Designing a minibinder against a bacterial HEAT repeat protein

The target was a bacterial HEAT repeat domain-containing protein, possibly just one domain of it. The binder was a helical minibinder of 92 residues.

Target sequence: MNDKKDVLRPTIVMYVFVGLVGMWMGGCQTQEQKVETQEQKIKTQEQKIERLIKQLQDQNEGVRVNAARALGFIGEGAKAAVPTLMPLLKDQDKWVRFRAAGALGSIEEGAKDAVPALILLLQDQDDEGFVRSDAAEALGKIGTPEALKAVKEYQSRQ

Starting binder sequence: DEVLDEEEKEFIEEIQKKYEKELKKVKKAEEKNKLTLKQLKKLIKKLRKEEGLSFSNAYDVILVYAPDNSKDFNKKMRKYLEDLVEKVLASM

Backbone model:
Amino acid sequence: MNDKKDVLRPTIVMYVFVGLVGMWMGGCQTQEQKVETQEQKIKTQEQKIERLIKQLQDQNEGVRVNAARALGFIGEGAKAAVPTLMPLLKDQDKWVRFRAAGALGSIEEGAKDAVPALILLLQDQDDEGFVRSDAAEALGKIGTPEALKAVKEYQSRQ
Amino acid sequence: DEVLDEEEKEFIEEIQKKYEKELKKVKKAEEKNKLTLKQLKKLIKKLRKEEGLSFSNAYDVILVYAPDNSKDFNKKMRKYLEDLVEKVLASM
Repeated sequence: MNDKKDVLRPTIVMYVFVGLVGMWMGGCQTQEQKVETQEQKIKTQEQKIERLIKQLQDQNEGVRVNAARALGFIGEGAKAAVPTLMPLLKDQDKWVRFRAAGALGSIEEGAKDAVPALILLLQDQDDEGFVRSDAAEALGKIGTPEALKAVKEYQSRQ
Repeated sequence: DEVLDEEEKEFIEEIQKKYEKELKKVKKAEEKNKLTLKQLKKLIKKLRKEEGLSFSNAYDVILVYAPDNSKDFNKKMRKYLEDLVEKVLASM
């Protein structure tokens, strides 16, 4: 399921290779290229978020897991994903549920609309303990009065 | 895309450098099949308290640090580590 960590080793090699190419070209760059690079980063980030939102609906649970993880890493900047992340709290795959709850927590206050769904997940006795613990953490990070009350009640029953 | 972007990698690597000693102890214990739930829980708690990491991010820091050196052997160890992290997170 989590073979995606093996992808990082090729990325590390790519870092070294890109660094060598950058040395060959870096001495000629101007302020205009720095502005274009910054614009490309902004466009790439927006395109990344749009792509990840689409991937949240992929038929392959591994793709959905990775998309939710990546959106969670982006954090508050991924607020646009909240409406698509919320249904994943009921995904058939336990790792999708885990990463979706984590992503909503990392979006923090921007994920306040997800609080009722996270409370339902927290209260679902049939769900995995680690998924429910993650939902409790997400509610704590979102921090609305309703979320914090639910977390306190959950913790009192541990 | 299933590949972590440059910002994610840099973040994870920065944390891995800060906790290199702790991560090496976990890796050595994992390689010898002696990693305990207590050791893993202690590392996860430390990462979360000191760096403010979510459960999800603490999980990534640990699993990314243990790169696959052997296809067959590391699949079994990866699954074992995943099961341990599930148990630790469920207990927190």

The site lay almost entirely on target helices. It offered basic residues (K48, R69, K94, R99), aromatic rings (F73, W95, F98, F130) and acidic residues (E128, D134, E137). The binder met it with its N-terminal loop and parts of its four helices.

All structures and outcomes here are a model's predictions, plausible but never checked by experiment. Each trial changed the binder and was compared with the baseline, the leading design at that point.

1. D60N, in helix 3, gave a large predicted loss. The binder's D60 had formed a salt bridge with target R99, and the variant could not be placed on the target with confidence. Asparagine is about the size of aspartate but neutral, so the result suggested that a negative charge mattered here. D60 was retained.

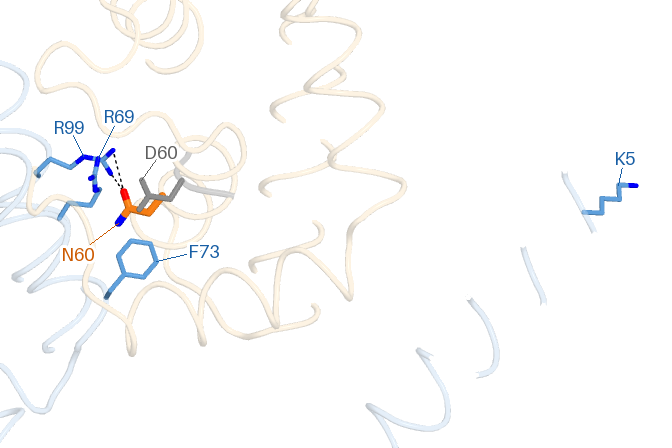
D60N near target R69 and R99, with the old side chain gray, the new one orange and target residues blue, as in all the close-ups. These views use one predicted model apiece and draw its polar contacts as dashes; the text counts only contacts that most of the models share.

2. L4F+F55K+S56H was predicted to improve binding. In helix 3, binder F55 had rested against target E137 and hydrogen-bonded to it through the backbone. K55 offered that acid a salt bridge and also hydrogen-bonded to target S133. The small S56 had bonded only to target R99, whereas H56 lay against F98, R99, G102 and D134 and hydrogen-bonded to R99 and D134. In the loop, F4 leaned on target R69 as L4 had. The binder repositioned, and although the credit could not be divided, all three changes entered the baseline.

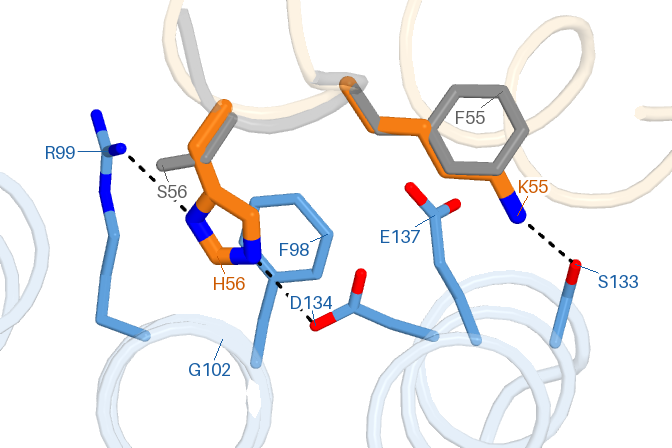
S56H and F55K with target F98, R99, S133, D134 and E137, the old binder overlaid on the new pose.

3. F4E+D5W+E8V was expected to be a much weaker binder and was dropped. Binder F4 had touched target R69, D5 had paired with K48, and E8, in helix 1, had paired with R69 while lying against F73. No reliable complex emerged for the variant. Replacing acids that faced basic residues was a plausible cause, though losing the F4 ring may also have counted.

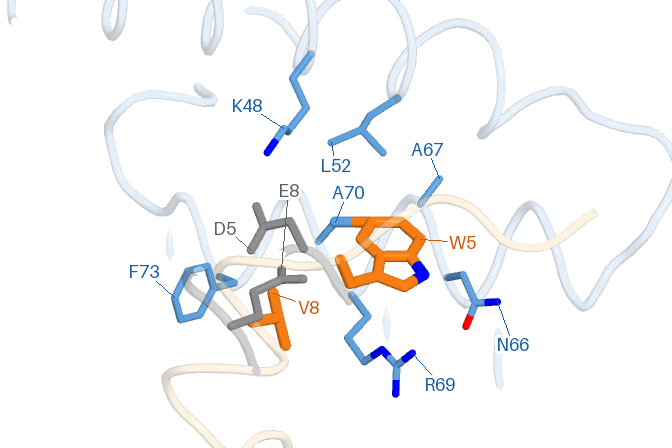
D5W and E8V near target K48, R69 and F73.

4. V3E+H56A+A90K was inferior by the score. Alanine at binder position 56 still touched target F98 but could not make histidine's hydrogen bonds to R99 and D134. In helix 4, A90 had sat against target G129 and F130, while K90 found no lasting partner. E3 kept a backbone hydrogen bond to target R69 but not to N66. The binder moved, and its K55 lost the salt bridge to target E137. With losses in several places, no single change could be blamed, and none was kept.

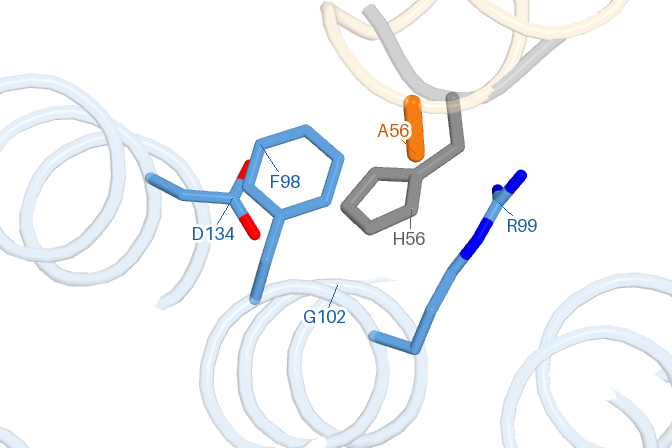
H56A among target F98, R99, G102 and D134.

5. D5S+E7R+E82Q brought a large predicted loss. Serine at binder position 5 only grazed target K48, where aspartate had made a salt bridge. The binder settled differently, with R7 against target F73 and Q82 against W95, both closer contacts than the glutamates had made. Every change removed a negative charge, which may have been costly near the target's basic residues. The baseline stood.

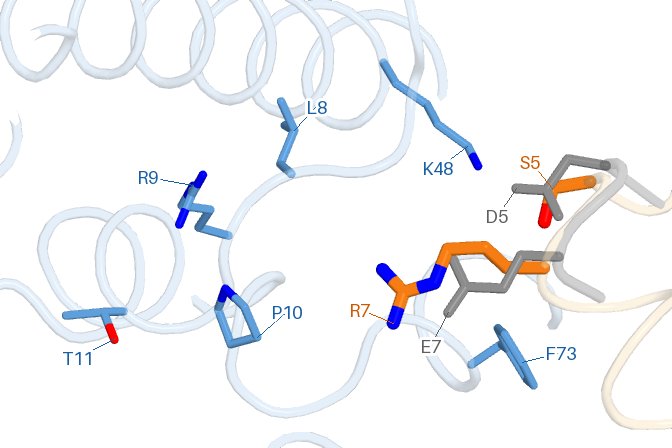
E7R and D5S with target P10, K48 and F73.

6. H56F+N57Y, both in helix 3, was predicted to impair binding severely. The binder's F56 still met target F98 and G102, but its nonpolar ring could not hydrogen-bond to R99 or D134. Y57 merely brushed target G72, F73 and S106, adding little to the faint contact of N57, and the binding position altered. Together with trial 4, this suggested that position 56 needed polar atoms as well as bulk, although neither trial changed it alone. The pair was rejected.

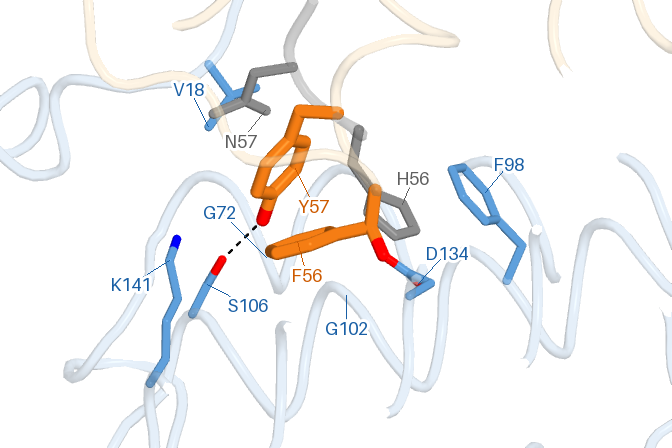
H56F and N57Y with target G72, F98, G102, S106 and D134, the old binder overlaid on the new pose.

7. K9L+L89F was expected to be a much stronger binder. Binder position 9, in helix 1, had no persistent target contact before or after. In helix 4, F89 took the place of leucine against target F98, where a broad aromatic ring plausibly fitted better. As the complex rearranged, binder V85 reached target W95 and F98, and K55 gained a salt bridge with D134. Binder E86 moved away from the like charge of target E128, while Y59 lost touch with W95. An indirect effect of L9 could not be excluded, and both changes were carried forward.

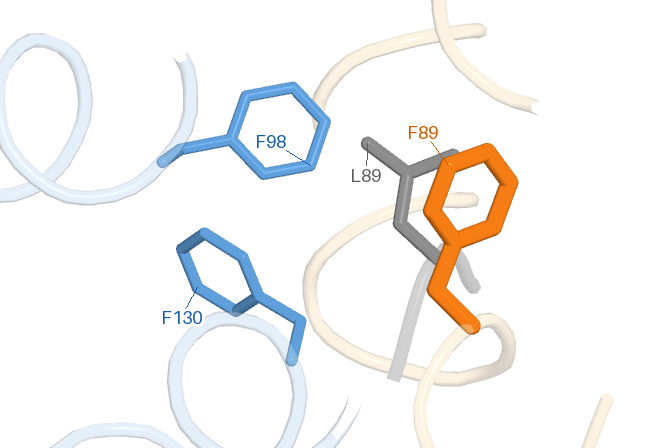
L89F beside target F98 and F130.

8. E6A+D60Y+N69D was far inferior by the score. Binder positions 6 and 69 made no steady contact with the target in either design. Y60 lay against target R69 and R99 and hydrogen-bonded to R99, but the salt bridge of D60 was gone. As in trial 1, a neutral polar group seemed a poor substitute for the charge, though the other changes could have contributed. Nothing was adopted.

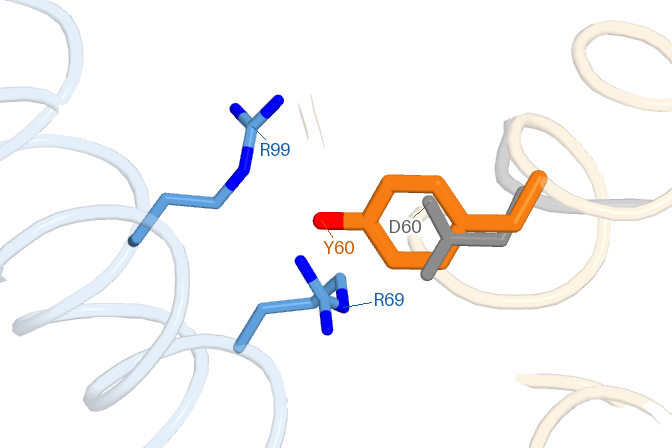
D60Y with target R69 and R99.

9. For E2K+V3T+F89M, the result was a large predicted loss. Binder E2 had touched target R69 and paired with R99, whereas K2, now sharing their charge, engaged neither. T3 kept the backbone bond to target R69 but lost that to N66. The flexible M89 left target F98 and only skimmed F130 and S133. In the altered arrangement, the contacts that binder V85 and K55 had gained in trial 7 also disappeared. Either charge reversal or removal of the ring could have been responsible, and the variant was discarded.

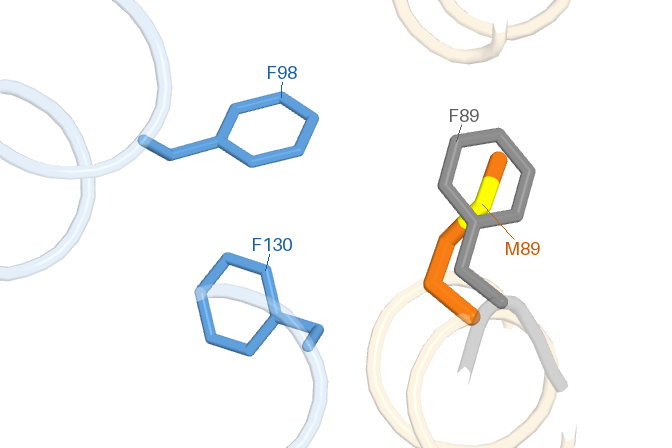
F89M near target F98 and F130.

10. E8L was predicted to impair binding. The leucine in binder helix 1 still lay against target R69 and F73, but could not form glutamate's salt bridge with R69. The binder slid, gaining salt bridges from E7 to target K48 and from D60 to R69, while losing the V3 backbone bond to R69 and the V85 contacts. This single change suggested that nonpolar contact was not enough at position 8, and E8 stayed.

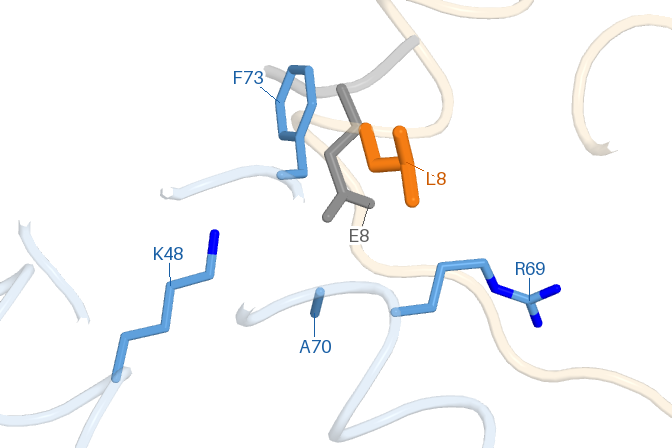
E8L with target R69 and F73.

11. E2D made no appreciable difference to predicted binding. The shorter acid in the binder's loop gave up the contact with target R69 and the salt bridge with R99, only grazing these residues, V65 and N66. That salt bridge therefore seemed dispensable, at least while the charge remained nearby. The baseline kept E2.

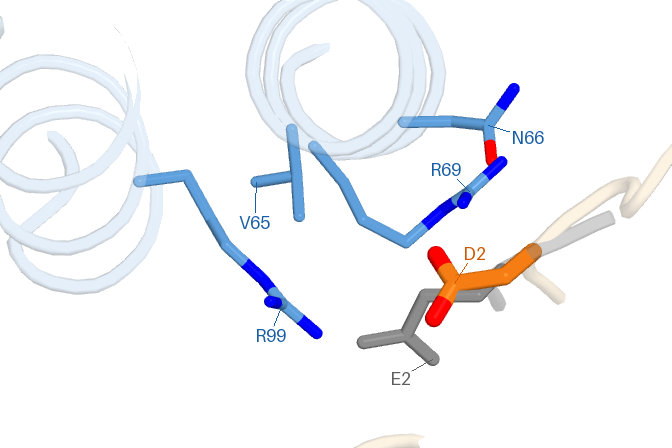
E2D near target V65, N66, R69 and R99.

12. A90G was about level by the score. Without its methyl group, this residue near the binder's C-terminus went from resting on target G129 to faint contact with G129 and F130. Binder F89 also lost its contact with target F98, which cautioned against attributing the gain in trial 7 to that ring pairing alone. A90 remained.

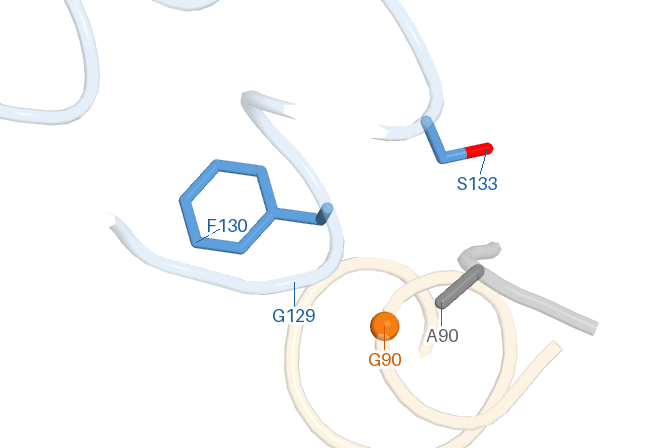
A90G beside target G129, F130 and S133.

13. H56K+D60Q+K71Q was expected to be a far weaker binder. The model found no dependable placement, so new contacts could not be read. Binder H56 and D60 had both engaged target R99, while K71 lay in a loop without a regular target partner. Putting a positive charge near that arginine while removing a negative one was a likely reason. The baseline was unchanged.

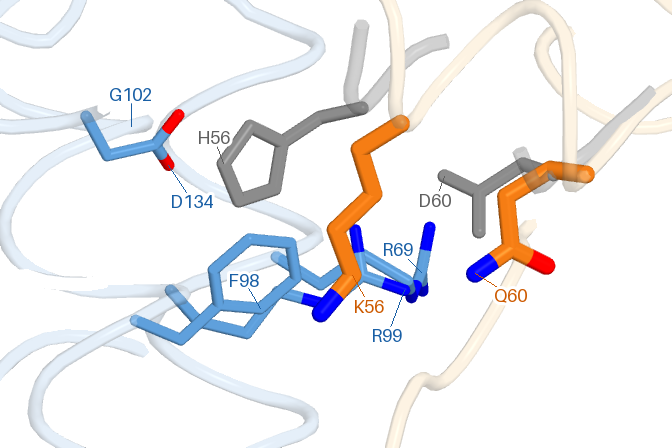
H56K and D60Q with target R69, F98, R99 and D134, the variant overlaid on the earlier design's pose.

14. P67K gave a predicted gain and became the baseline. Neither residue at this position in binder helix 3 held a contact with the target. The binder nevertheless reseated: Y59 returned to target W95 and E86 hydrogen-bonded to it, though E86 also neared E128 again. The V85 contacts and the salt bridge from K55 to target D134 were lost. These exchanges did not clearly explain the gain. Proline restricts the backbone and lacks an amide hydrogen, so replacing it may have let the helix adjust.

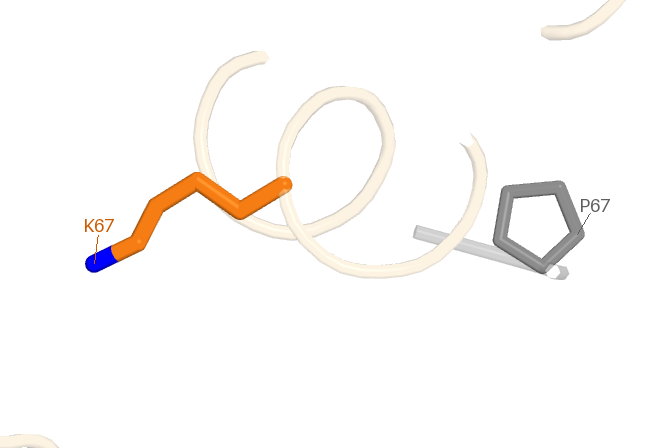
P67K, with the old binder overlaid on the new pose and no target residue close enough to be drawn.

15. E2D+E8S+D60E proved far inferior by the score and was set aside. Binder S8 touched target F73 but lacked the salt bridge to R69, and D2 lost contact with the target. E60 paired with both target R69 and R99. As the binder shifted, V3 lost its backbone bonds to target N66 and R69, while F4 and I12 met F73. Since E2D had been neutral on an earlier baseline, suspicion fell on the other changes. E8S fitted the lesson of trial 10, but the longer acid at position 60 could not be cleared.

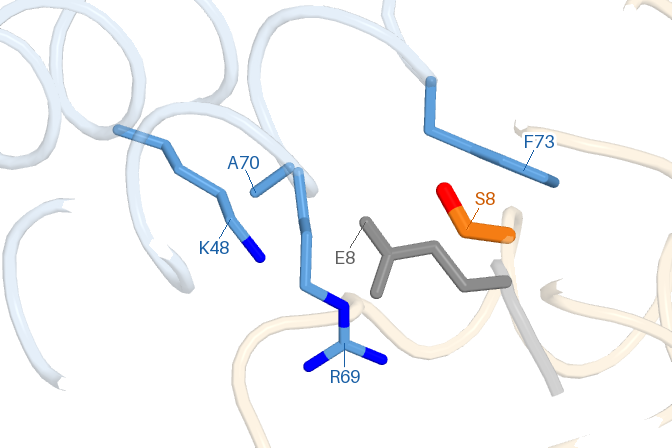
E8S with target R69 and F73.

16. E8K+D60N+E86L was predicted to impair binding greatly. It removed the binder acids paired with target R69, R99 and K94, respectively, along with the hydrogen bond from E86 to target W95. The resulting complex was too uncertain to interpret. D60N alone had done similar damage in trial 1, so little could be learned about position 86. All three acids were retained.

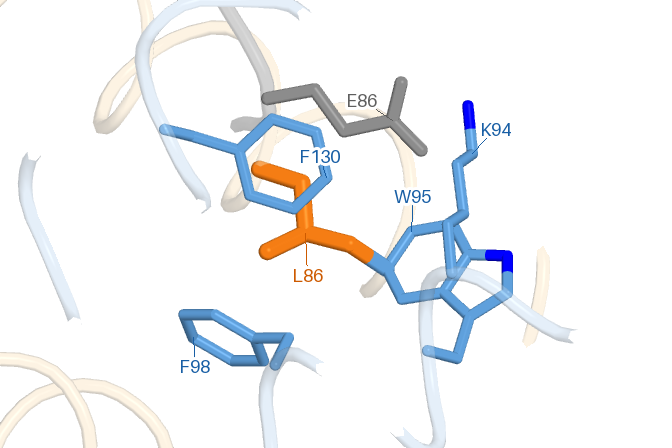
E86L near target K94, W95, F98 and F130.

17. D5E produced neither a clear predicted gain nor a loss. The longer acid in the binder's loop lay against target K48 and formed its salt bridge with R51 instead, while binder E7 took over the pairing with K48. This basic patch seemed to accept either acid, and D5 was kept.

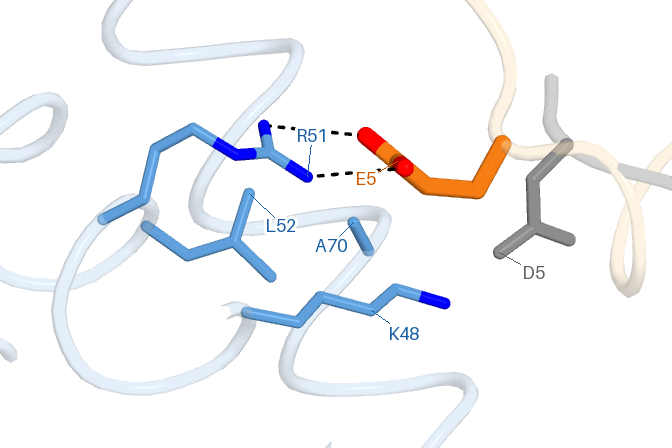
D5E with target K48 and R51.

The best design overall came from trial 14 and carried L4F+K9L+F55K+S56H+P67K+L89F. It had a confidently modelled interface and was expected to be a much stronger binder than the start.

Final binder sequence: DEVFDEEELEFIEEIQKKYEKELKKVKKAEEKNKLTLKQLKKLIKKLRKEEGLSKHNAYDVILVYAKDNSKDFNKKMRKYLEDLVEKVFASM

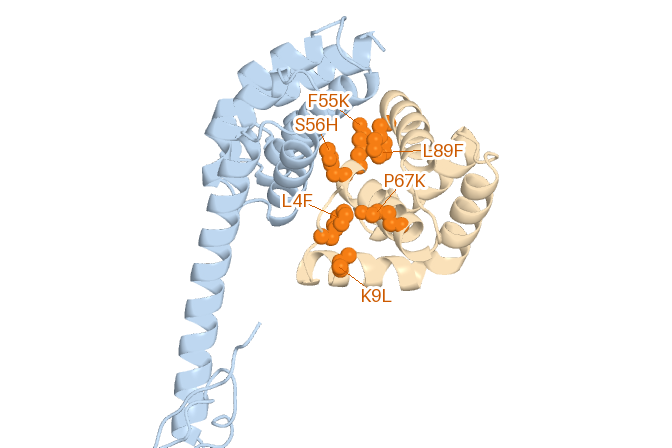
The final complex, with the target pale blue, the binder pale orange and side chains that differ from the start as orange spheres.

The predictions favored a binder that met the target's basic residues with acids. The clearest cases, each supported by a single change, were binder D60 facing target R99 and binder E8 facing target R69. Either acid served at binder position 5, near target K48, and at position 2. Binder E86 paired with target K94, though its importance was never isolated.

With less certainty, since they arrived alongside other changes, the predictions favored a lysine at binder position 55 for target E137, a hydrogen-bonding histidine at 56 between target R99 and D134, and a phenylalanine at 89 against target F98 and F130. Binder F4, F11 and Y59 covered target R69, F73 and W95, respectively, and a small residue sufficed at position 90. Away from the interface, lysine was preferred to proline at binder position 67. The changes to avoid, by these predictions, were neutralizing or reversing the acids at binder positions 8 and 60 and, more tentatively, giving up the hydrogen bonds of H56 or the charge at position 5.